# Mutating a nanobody against a bacterial copper-binding protein

The target was a copper-binding protein from Pseudomonadota, or possibly one domain of it: MRIALTVAIFALALPAYAAGHAVQIKGMKFNPAKLNVAAGDTITFTNGDSRRHTATALDGSFDTGRLASGKNATVRIVTAGRHDFKCMIHPSMKGTVTAK

The starting binder was a nanobody: QVQLVESGGALVQPGGSLRLSCAASGFTFSTYNDRWYRQAPGKEREWVAGILRKYGYKKYEDSVKGRFTISRDDARNTVYLQMNSLKPEDTAVYYCAKVFFTNGSQIPDYWGQGTQVTVSS

Co-folded model of the target and the binder:
């Protein structure tokens, strides 16, 4: 009997889950420095240096704040497009998030 | 209610200067990033300049770099756009805007009514 069971299974089509990405901050660099993500995904930045760092989008779309040694923060990438980011303490530390 | 009011728009000759002001009211205990946009006739509104308030970081659209300066006076709750070396292509209605800090949105939460800048010989 083909009727009700197959319809109920299609009703359980789950939305795509947001992925979590990781960036390690070590040696005054973001690793990786370039990420491709989907809109809605998260990124966790972990500071592996003894110095404080931020990961701050220049368009204002995300900001970890100042991360002390060993601390982390998770940000959500809401808007599709290219989001250049940097450490606001050490301007030479740069990266790019591209969200689709 | 939150209001943003731009002023300082005028008719000026090429090479001239203007300072636009954006006075805000109804903002207390809130943190917003400041932005200027402009809209030329028949074109989409485009971003011109912004301040990341927490860090005081300023960013400019490429065609205005070195000519325009965004600034903020916290005591007067006012944002400025100093426009130097104005060109006919800078002719537009200029809008200030505020975007709530760290919510991930790039869409401004508040807009001013606009001020007209006209650059013609």
């Amino acid at each position: 009997m083909r009727i009700a069971l197959t319809v109920a299974i299609f009703a359980l089509a789950l939305p795509a889950y947001a992925a979590g990405h990781a960036v390690q901050i070590k040696g005054m660099k973001f690793n990786p420095a370039k990420l491709n993500v989907a809109a809605g995904d998260t990124i966790t930045f972990t500071n592996g240096d003894s110095r404080r760092h931020t990961a701050t989008a220049l368009d204002g779309s995300f900001d970890t704040g100042r991360l002390a040694s060993g601390k982390n923060a998770t940000v959500r990438i809401v808007t599709a497009g290219r989001h250049d980011f940097k450490c606001m303490i050490h301007p030479s530390m740069k990266g790019t998030v591209t969200a689709k | 209610q939150v209001q943003l009011v731009e002023s300082g728009g005028a008719l000026v000759q090429p090479g001239g200067s203007l300072r636009l002001s954006c006075a805000a009211s109804g903002f207390t205990f809130s943190t917003y990033n400041d932005r200027w946009y402009r809209q030329a006739p028949g074109k989409e509104r485009e971003w011109v300049a912004g301040i990341l308030r927490k860090y005081g970081y300023k960013k400019y659209e490429d065609s205005v770099k070195g000519r325009f300066t965004i600034s903020r006076d916290d005591a007067r709750n006012t944002v400025y756009l100093q426009m130097n070396s104005l060109k006919p292509e800078d002719t537009a209605v200029y809008y200030c805007a505020k975007v709530f800090f760290t919510n991930g949105s790039q869409i401004p939460d508040y807009w001013g009514q606009g001020t007209q800048v006209t650059v013609s010989s």

Every structure and binding outcome here came from computation, and none was measured. Residues are numbered sequentially along each chain, without an antibody numbering scheme.

The site centered on a target loop running from Leu58 through Asp63, with Thr54 and Thr56 on the adjoining strand and Thr79 and Met88 in other loops. The binder's CDR2 met Thr54, Thr56, Leu58, Asp63 and Met88, while its CDR3 reached Asp63 and Thr79. In CDR1, Arg35 hydrogen-bonded to the backbone of target Asp59.

## Design 1: Y57N

Binder Tyr57, in CDR2, rested against target Leu58 and Met88. Carrying Y57N, the binder was predicted to attach less firmly than the start. No reliable pose emerged, but small, polar asparagine probably covered these greasy side chains poorly.

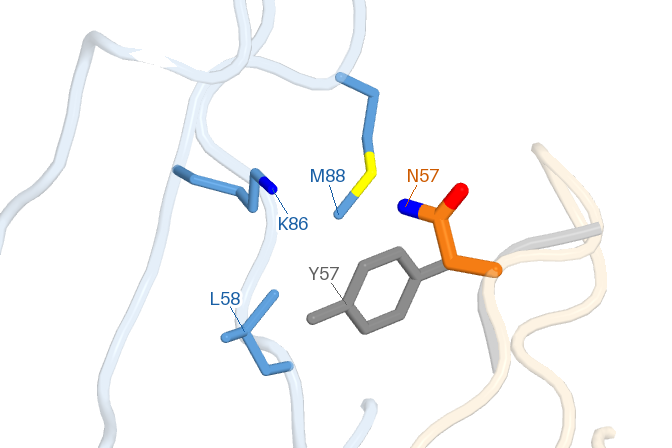
Y57N laid onto the earlier pose, with the old side chain gray, the new one orange, and target Leu58, Lys86 and Met88 blue. These views use one predicted model apiece and draw its polar contacts as dashes; some don't hold up in repeat predictions, and the text doesn't count them.

## Design 2: L52W

Leu52, also in CDR2, leaned on target Leu58. With L52W, the modelled grip was worse. The binder could not be placed with confidence; tryptophan may have been too bulky for the space.

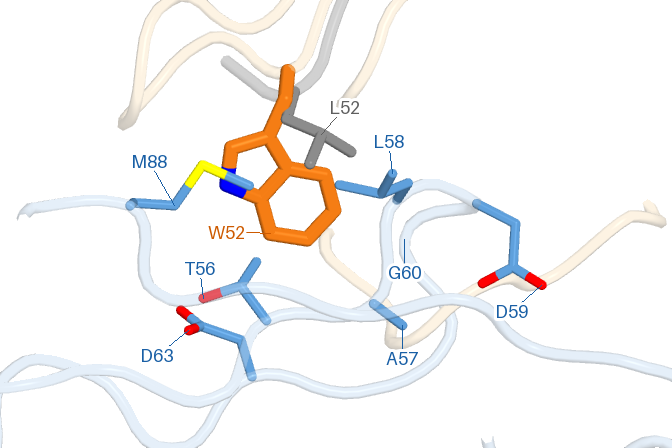
L52W laid onto the earlier pose, near target Thr56, Leu58 and Met88.

## Design 3: Y57F

This mutation removed only the hydroxyl of binder Tyr57, keeping the ring that met target Leu58 and Met88. In the Y57F variant, predicted recognition was poorer. The pose was uncertain, and tyrosine's original contacts did not explain why the hydroxyl should matter.

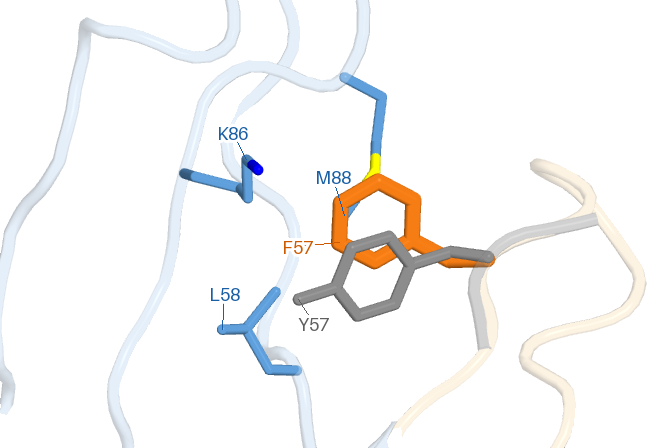
Y57F overlaid on the earlier pose, beside target Leu58, Lys86 and Met88.

## Design 4: K54H

Lys54 in CDR2 formed a salt bridge with target Asp63. Carrying K54H, the binder was expected to hold less firmly, so the start remained the running best. There was no dependable pose, but histidine, shorter and mostly neutral, likely made a poor partner for aspartate.

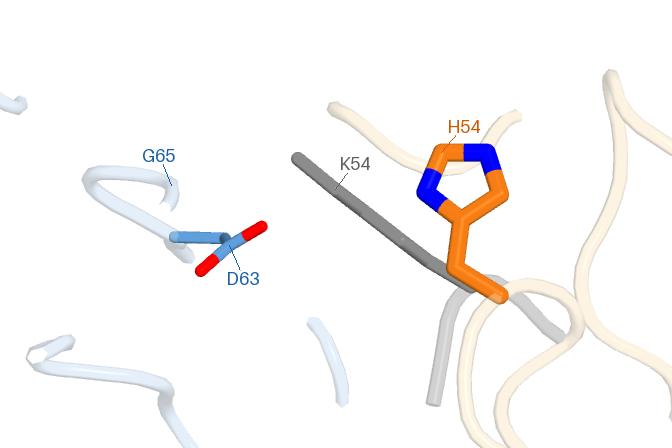
K54H overlaid on the earlier pose, with target Asp63 and Gly65.

## Design 5: F100P

Phe100 in CDR3 had no consistent contact with the target. With F100P, the binder was predicted to grip far better, and this became the running best.

Proline made no lasting contact either, although binder Gln106 gained a hydrogen bond to the backbone of target Gly60. Proline restricts its own backbone, so it may have held CDR3 in a shape that suited the site. Removing the large phenyl ring could also have helped.

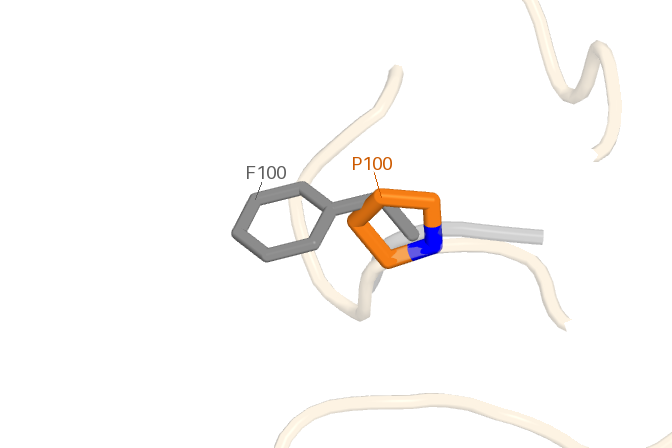
A close-up of F100P, with no target residue near enough to draw.

## Design 6: L52F

On the F100P background, phenylalanine replaced binder Leu52, which still lay against target Leu58. In this variant, computed recognition was far poorer. Its placement was unresolved. As with tryptophan, a rigid ring perhaps fitted badly where branched leucine had sat.

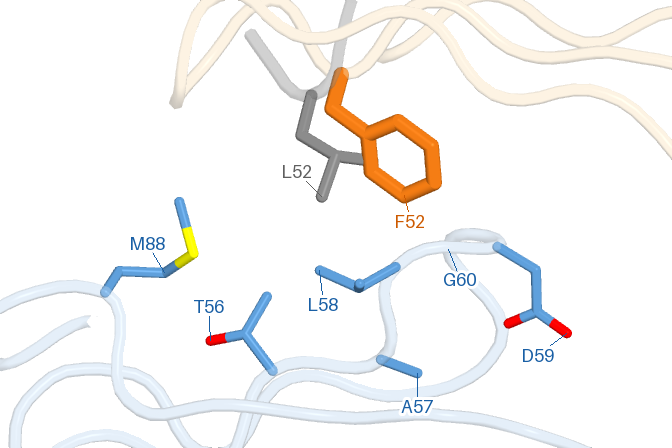
L52F among target residues including Thr56, Leu58 and Met88.

## Design 7: G104V

Gly104 in CDR3 used its backbone to hydrogen-bond with target Thr79. Carrying G104V, the binder was predicted to attach far less firmly. No trustworthy pose was found. Glycine allows close approaches and backbone angles that valine resists, and the loop may have relied on either.

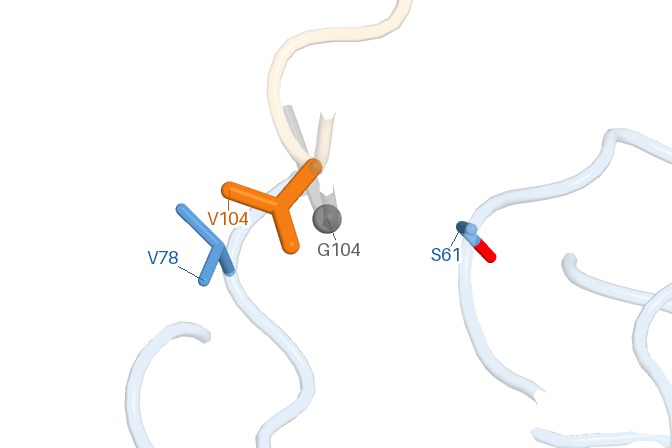
G104V beside target Ser61 and Val78.

## Design 8: K54Y

Tyrosine took the place of binder Lys54, the charged partner of target Asp63. With K54Y, the expected grip was far worse. The pose was doubtful, but a neutral ring cannot form a salt bridge, a likely source of the loss.

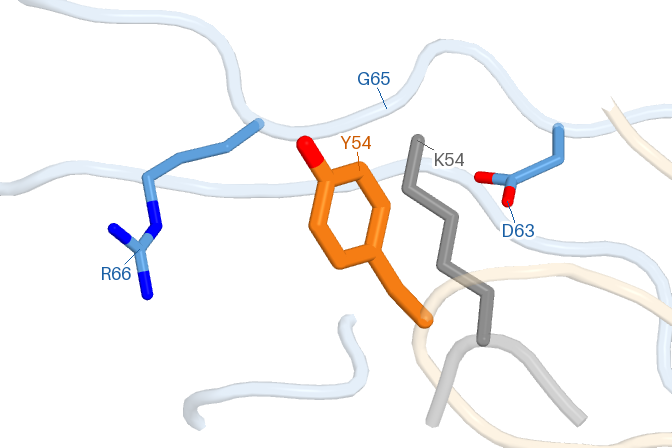
K54Y with target Asp63, Gly65 and Arg66.

## Design 9: Y55N

In the running best, CDR2's Tyr55 nestled against target Thr54, Thr56, Asp63, Arg66 and Met88, and hydrogen-bonded to Asp63. In the Y55N variant, predicted recognition fell steeply. The new contacts were uncertain. Asparagine can form hydrogen bonds, but it probably lacked the reach and surface to span this patch.

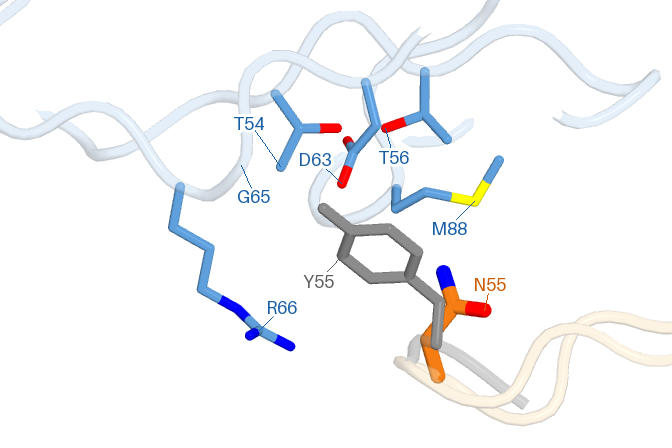
Y55N laid onto the earlier pose, near target Thr54, Thr56, Asp63, Arg66 and Met88.

## Design 10: Y55D

Aspartate next replaced binder Tyr55, in the same patch around target Asp63. Carrying Y55D, the binder was expected to attach far less firmly. No convincing pose resulted. Besides losing the ring, the mutation may have brought a negative charge too near Asp63.

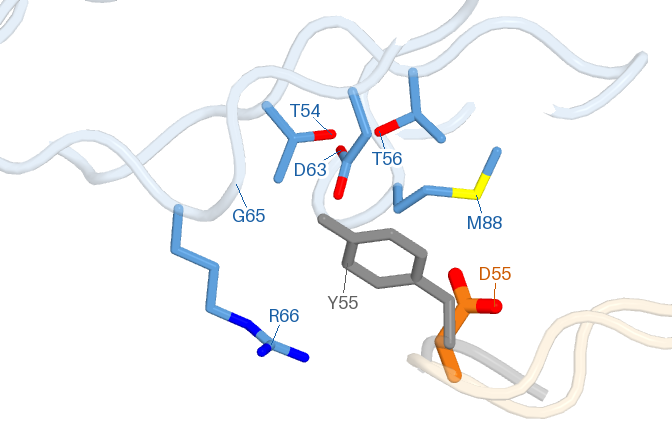
Y55D laid onto the earlier pose, near target Thr54, Thr56, Asp63, Arg66 and Met88.

## Design 11: T102G

Thr102 in CDR3 made no persistent target contact. With T102G, the modelled grip was better, and the mutation joined F100P in the running best.

Gly102 formed a backbone-to-backbone hydrogen bond with target Gly60, while binder Gln106 lost its own bond to that residue. Next door, binder Phe101 gained packing against target Thr56 and Gly60. Shedding the threonine side chain plausibly let CDR3 settle closer to the target loop.

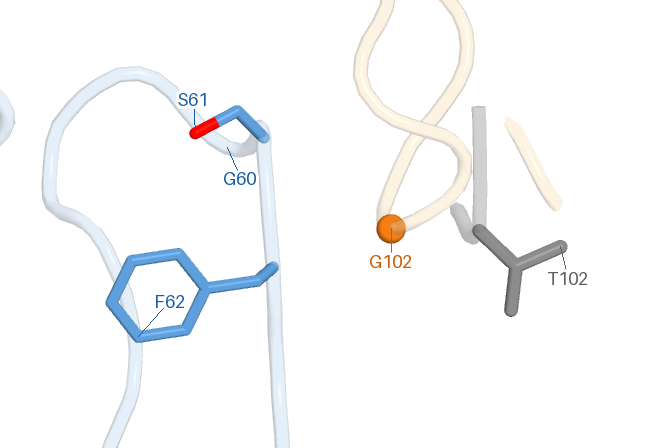
T102G alongside target Gly60, Ser61 and Phe62.

## Design 12: L52H

Binder Leu52 now only grazed target Thr56, Ala57, Leu58, Gly60 and Met88. In the L52H variant, computed recognition was far poorer. The binder had no well-defined placement. All three rings tried here had fared worse, suggesting that leucine's shape mattered even when its direct contacts were light.

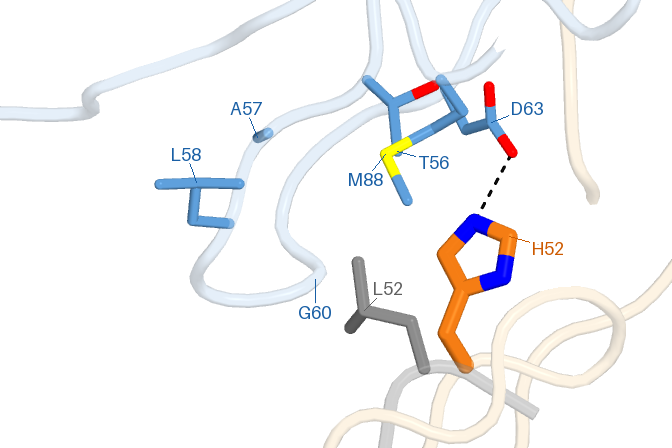
L52H near target Thr56, Ala57, Leu58, Gly60 and Met88.

## Design 13: Q106L

Gln106 in CDR3 now sat against target Asp59. Carrying Q106L, the binder was predicted to attach more firmly, and the running best kept this mutation along with F100P and T102G.

Leucine retained the Asp59 contact and also packed against target Ser61 and Thr79. Even polar residues offer carbon surfaces, and a branched, nonpolar side chain probably fitted these more snugly than glutamine had.

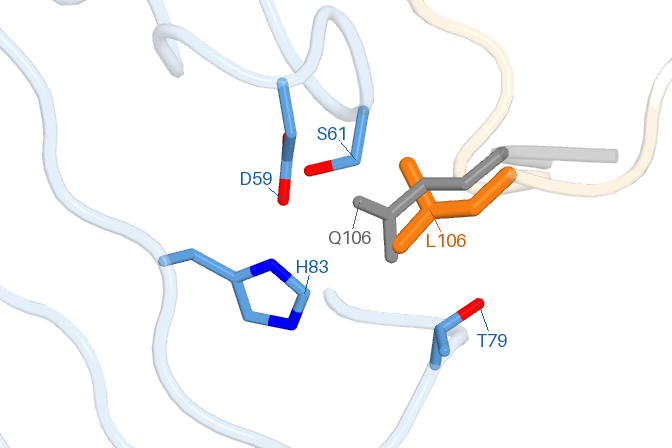
Q106L with target Asp59, Ser61, Thr79 and His83.

## Design 14: G104N

By this point, the backbone of binder Gly104 hydrogen-bonded to target Thr79 and to the backbone of Ser61. With G104N, the predicted grip was worse. Asparagine merely brushed Ser61, and the hydrogen bonds were gone. Together with the valine result, this suggested that a side chain here hindered the backbone's close approach.

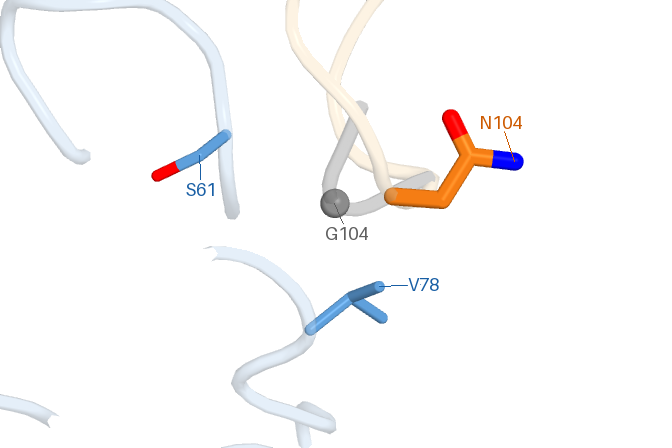
G104N beside target Ser61 and Val78.

## Design 15: K54D

This mutation reversed the charge of binder Lys54, still paired with target Asp63. In the K54D variant, modelled recognition was far poorer. The new aspartate lay close to Asp63, so attraction had presumably given way to repulsion.

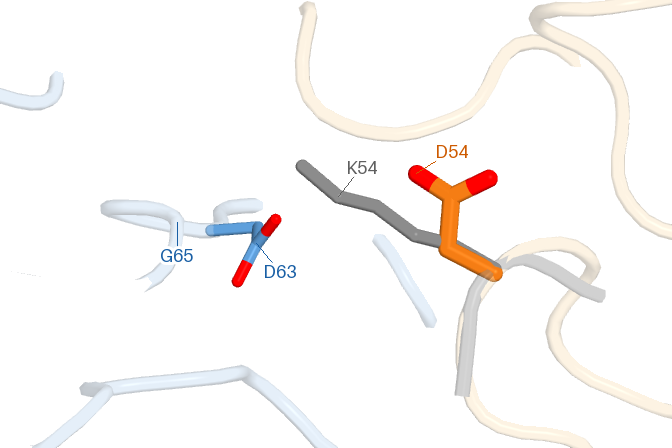
K54D with target Asp63 and Gly65.

## Design 16: K54R

Arginine preserved the positive charge that binder Lys54 presented to target Asp63. Carrying K54R, the binder was expected to attach less firmly than the running best.

The salt bridge survived, but binder Phe101 lost its packing against target Thr56, and binder Gly102 lost its backbone bond to target Gly60. Arginine's larger head may have shifted the binder enough to loosen CDR3. Charge alone seemed insufficient at this position.

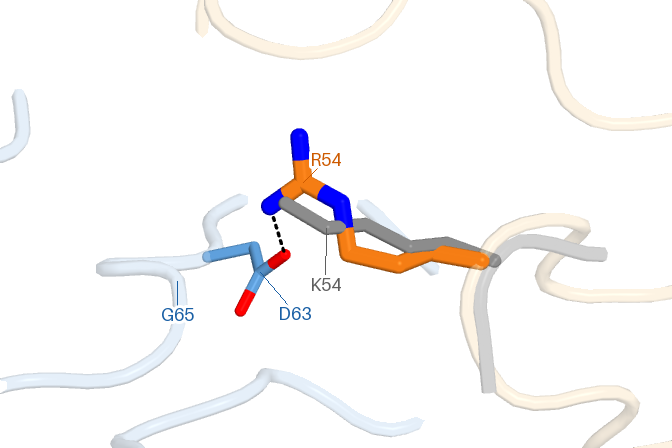
K54R with target Asp63 and Gly65.

## F100P, T102G and Q106L together

The best design overall was design 13: QVQLVESGGALVQPGGSLRLSCAASGFTFSTYNDRWYRQAPGKEREWVAGILRKYGYKKYEDSVKGRFTISRDDARNTVYLQMNSLKPEDTAVYYCAKVPFGNGSLIPDYWGQGTQVTVSS

It was predicted to bind far better than the start, and its interface was modelled with confidence. All three retained mutations lay in CDR3.

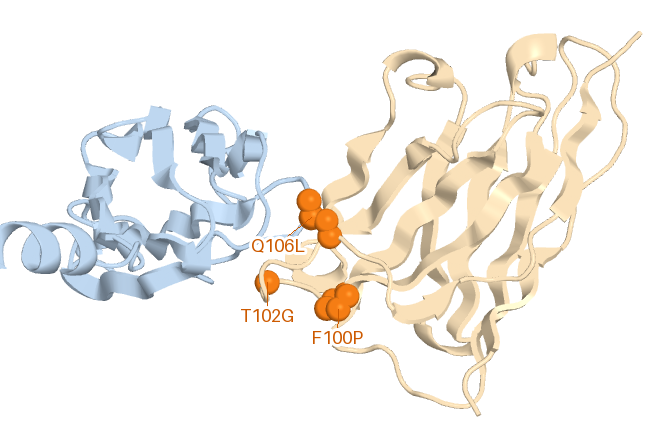
The whole final complex, with the target pale blue, the binder pale orange, and the side chains that differ from the start as orange spheres.

## What this target wants from a binder

In CDR2, the predictions favored lysine at 54 to pair with target Asp63, and tyrosine at 55 to hydrogen-bond with that aspartate while covering Thr54, Thr56 and Met88. They also favored tyrosine at 57, hydroxyl included, against target Leu58 and Met88, and leucine at 52. Binder Arg35 bonded to the backbone of target Asp59 in both the starting and final designs, but its importance went untested.

In CDR3, they favored a loop able to lie close against the target. That meant proline at 100, probably for shape, and glycines at 102 and 104 for backbone hydrogen bonds to target Gly60, Ser61 and Thr79. Nonpolar packing came from binder Leu106 and from Phe101, which was never varied.

The predictions argued against aromatic rings at binder position 52, short polar residues at 55 or 57, and added side chains at 104. At 54, they disfavored neutral or negative replacements, and even arginine fell short of lysine.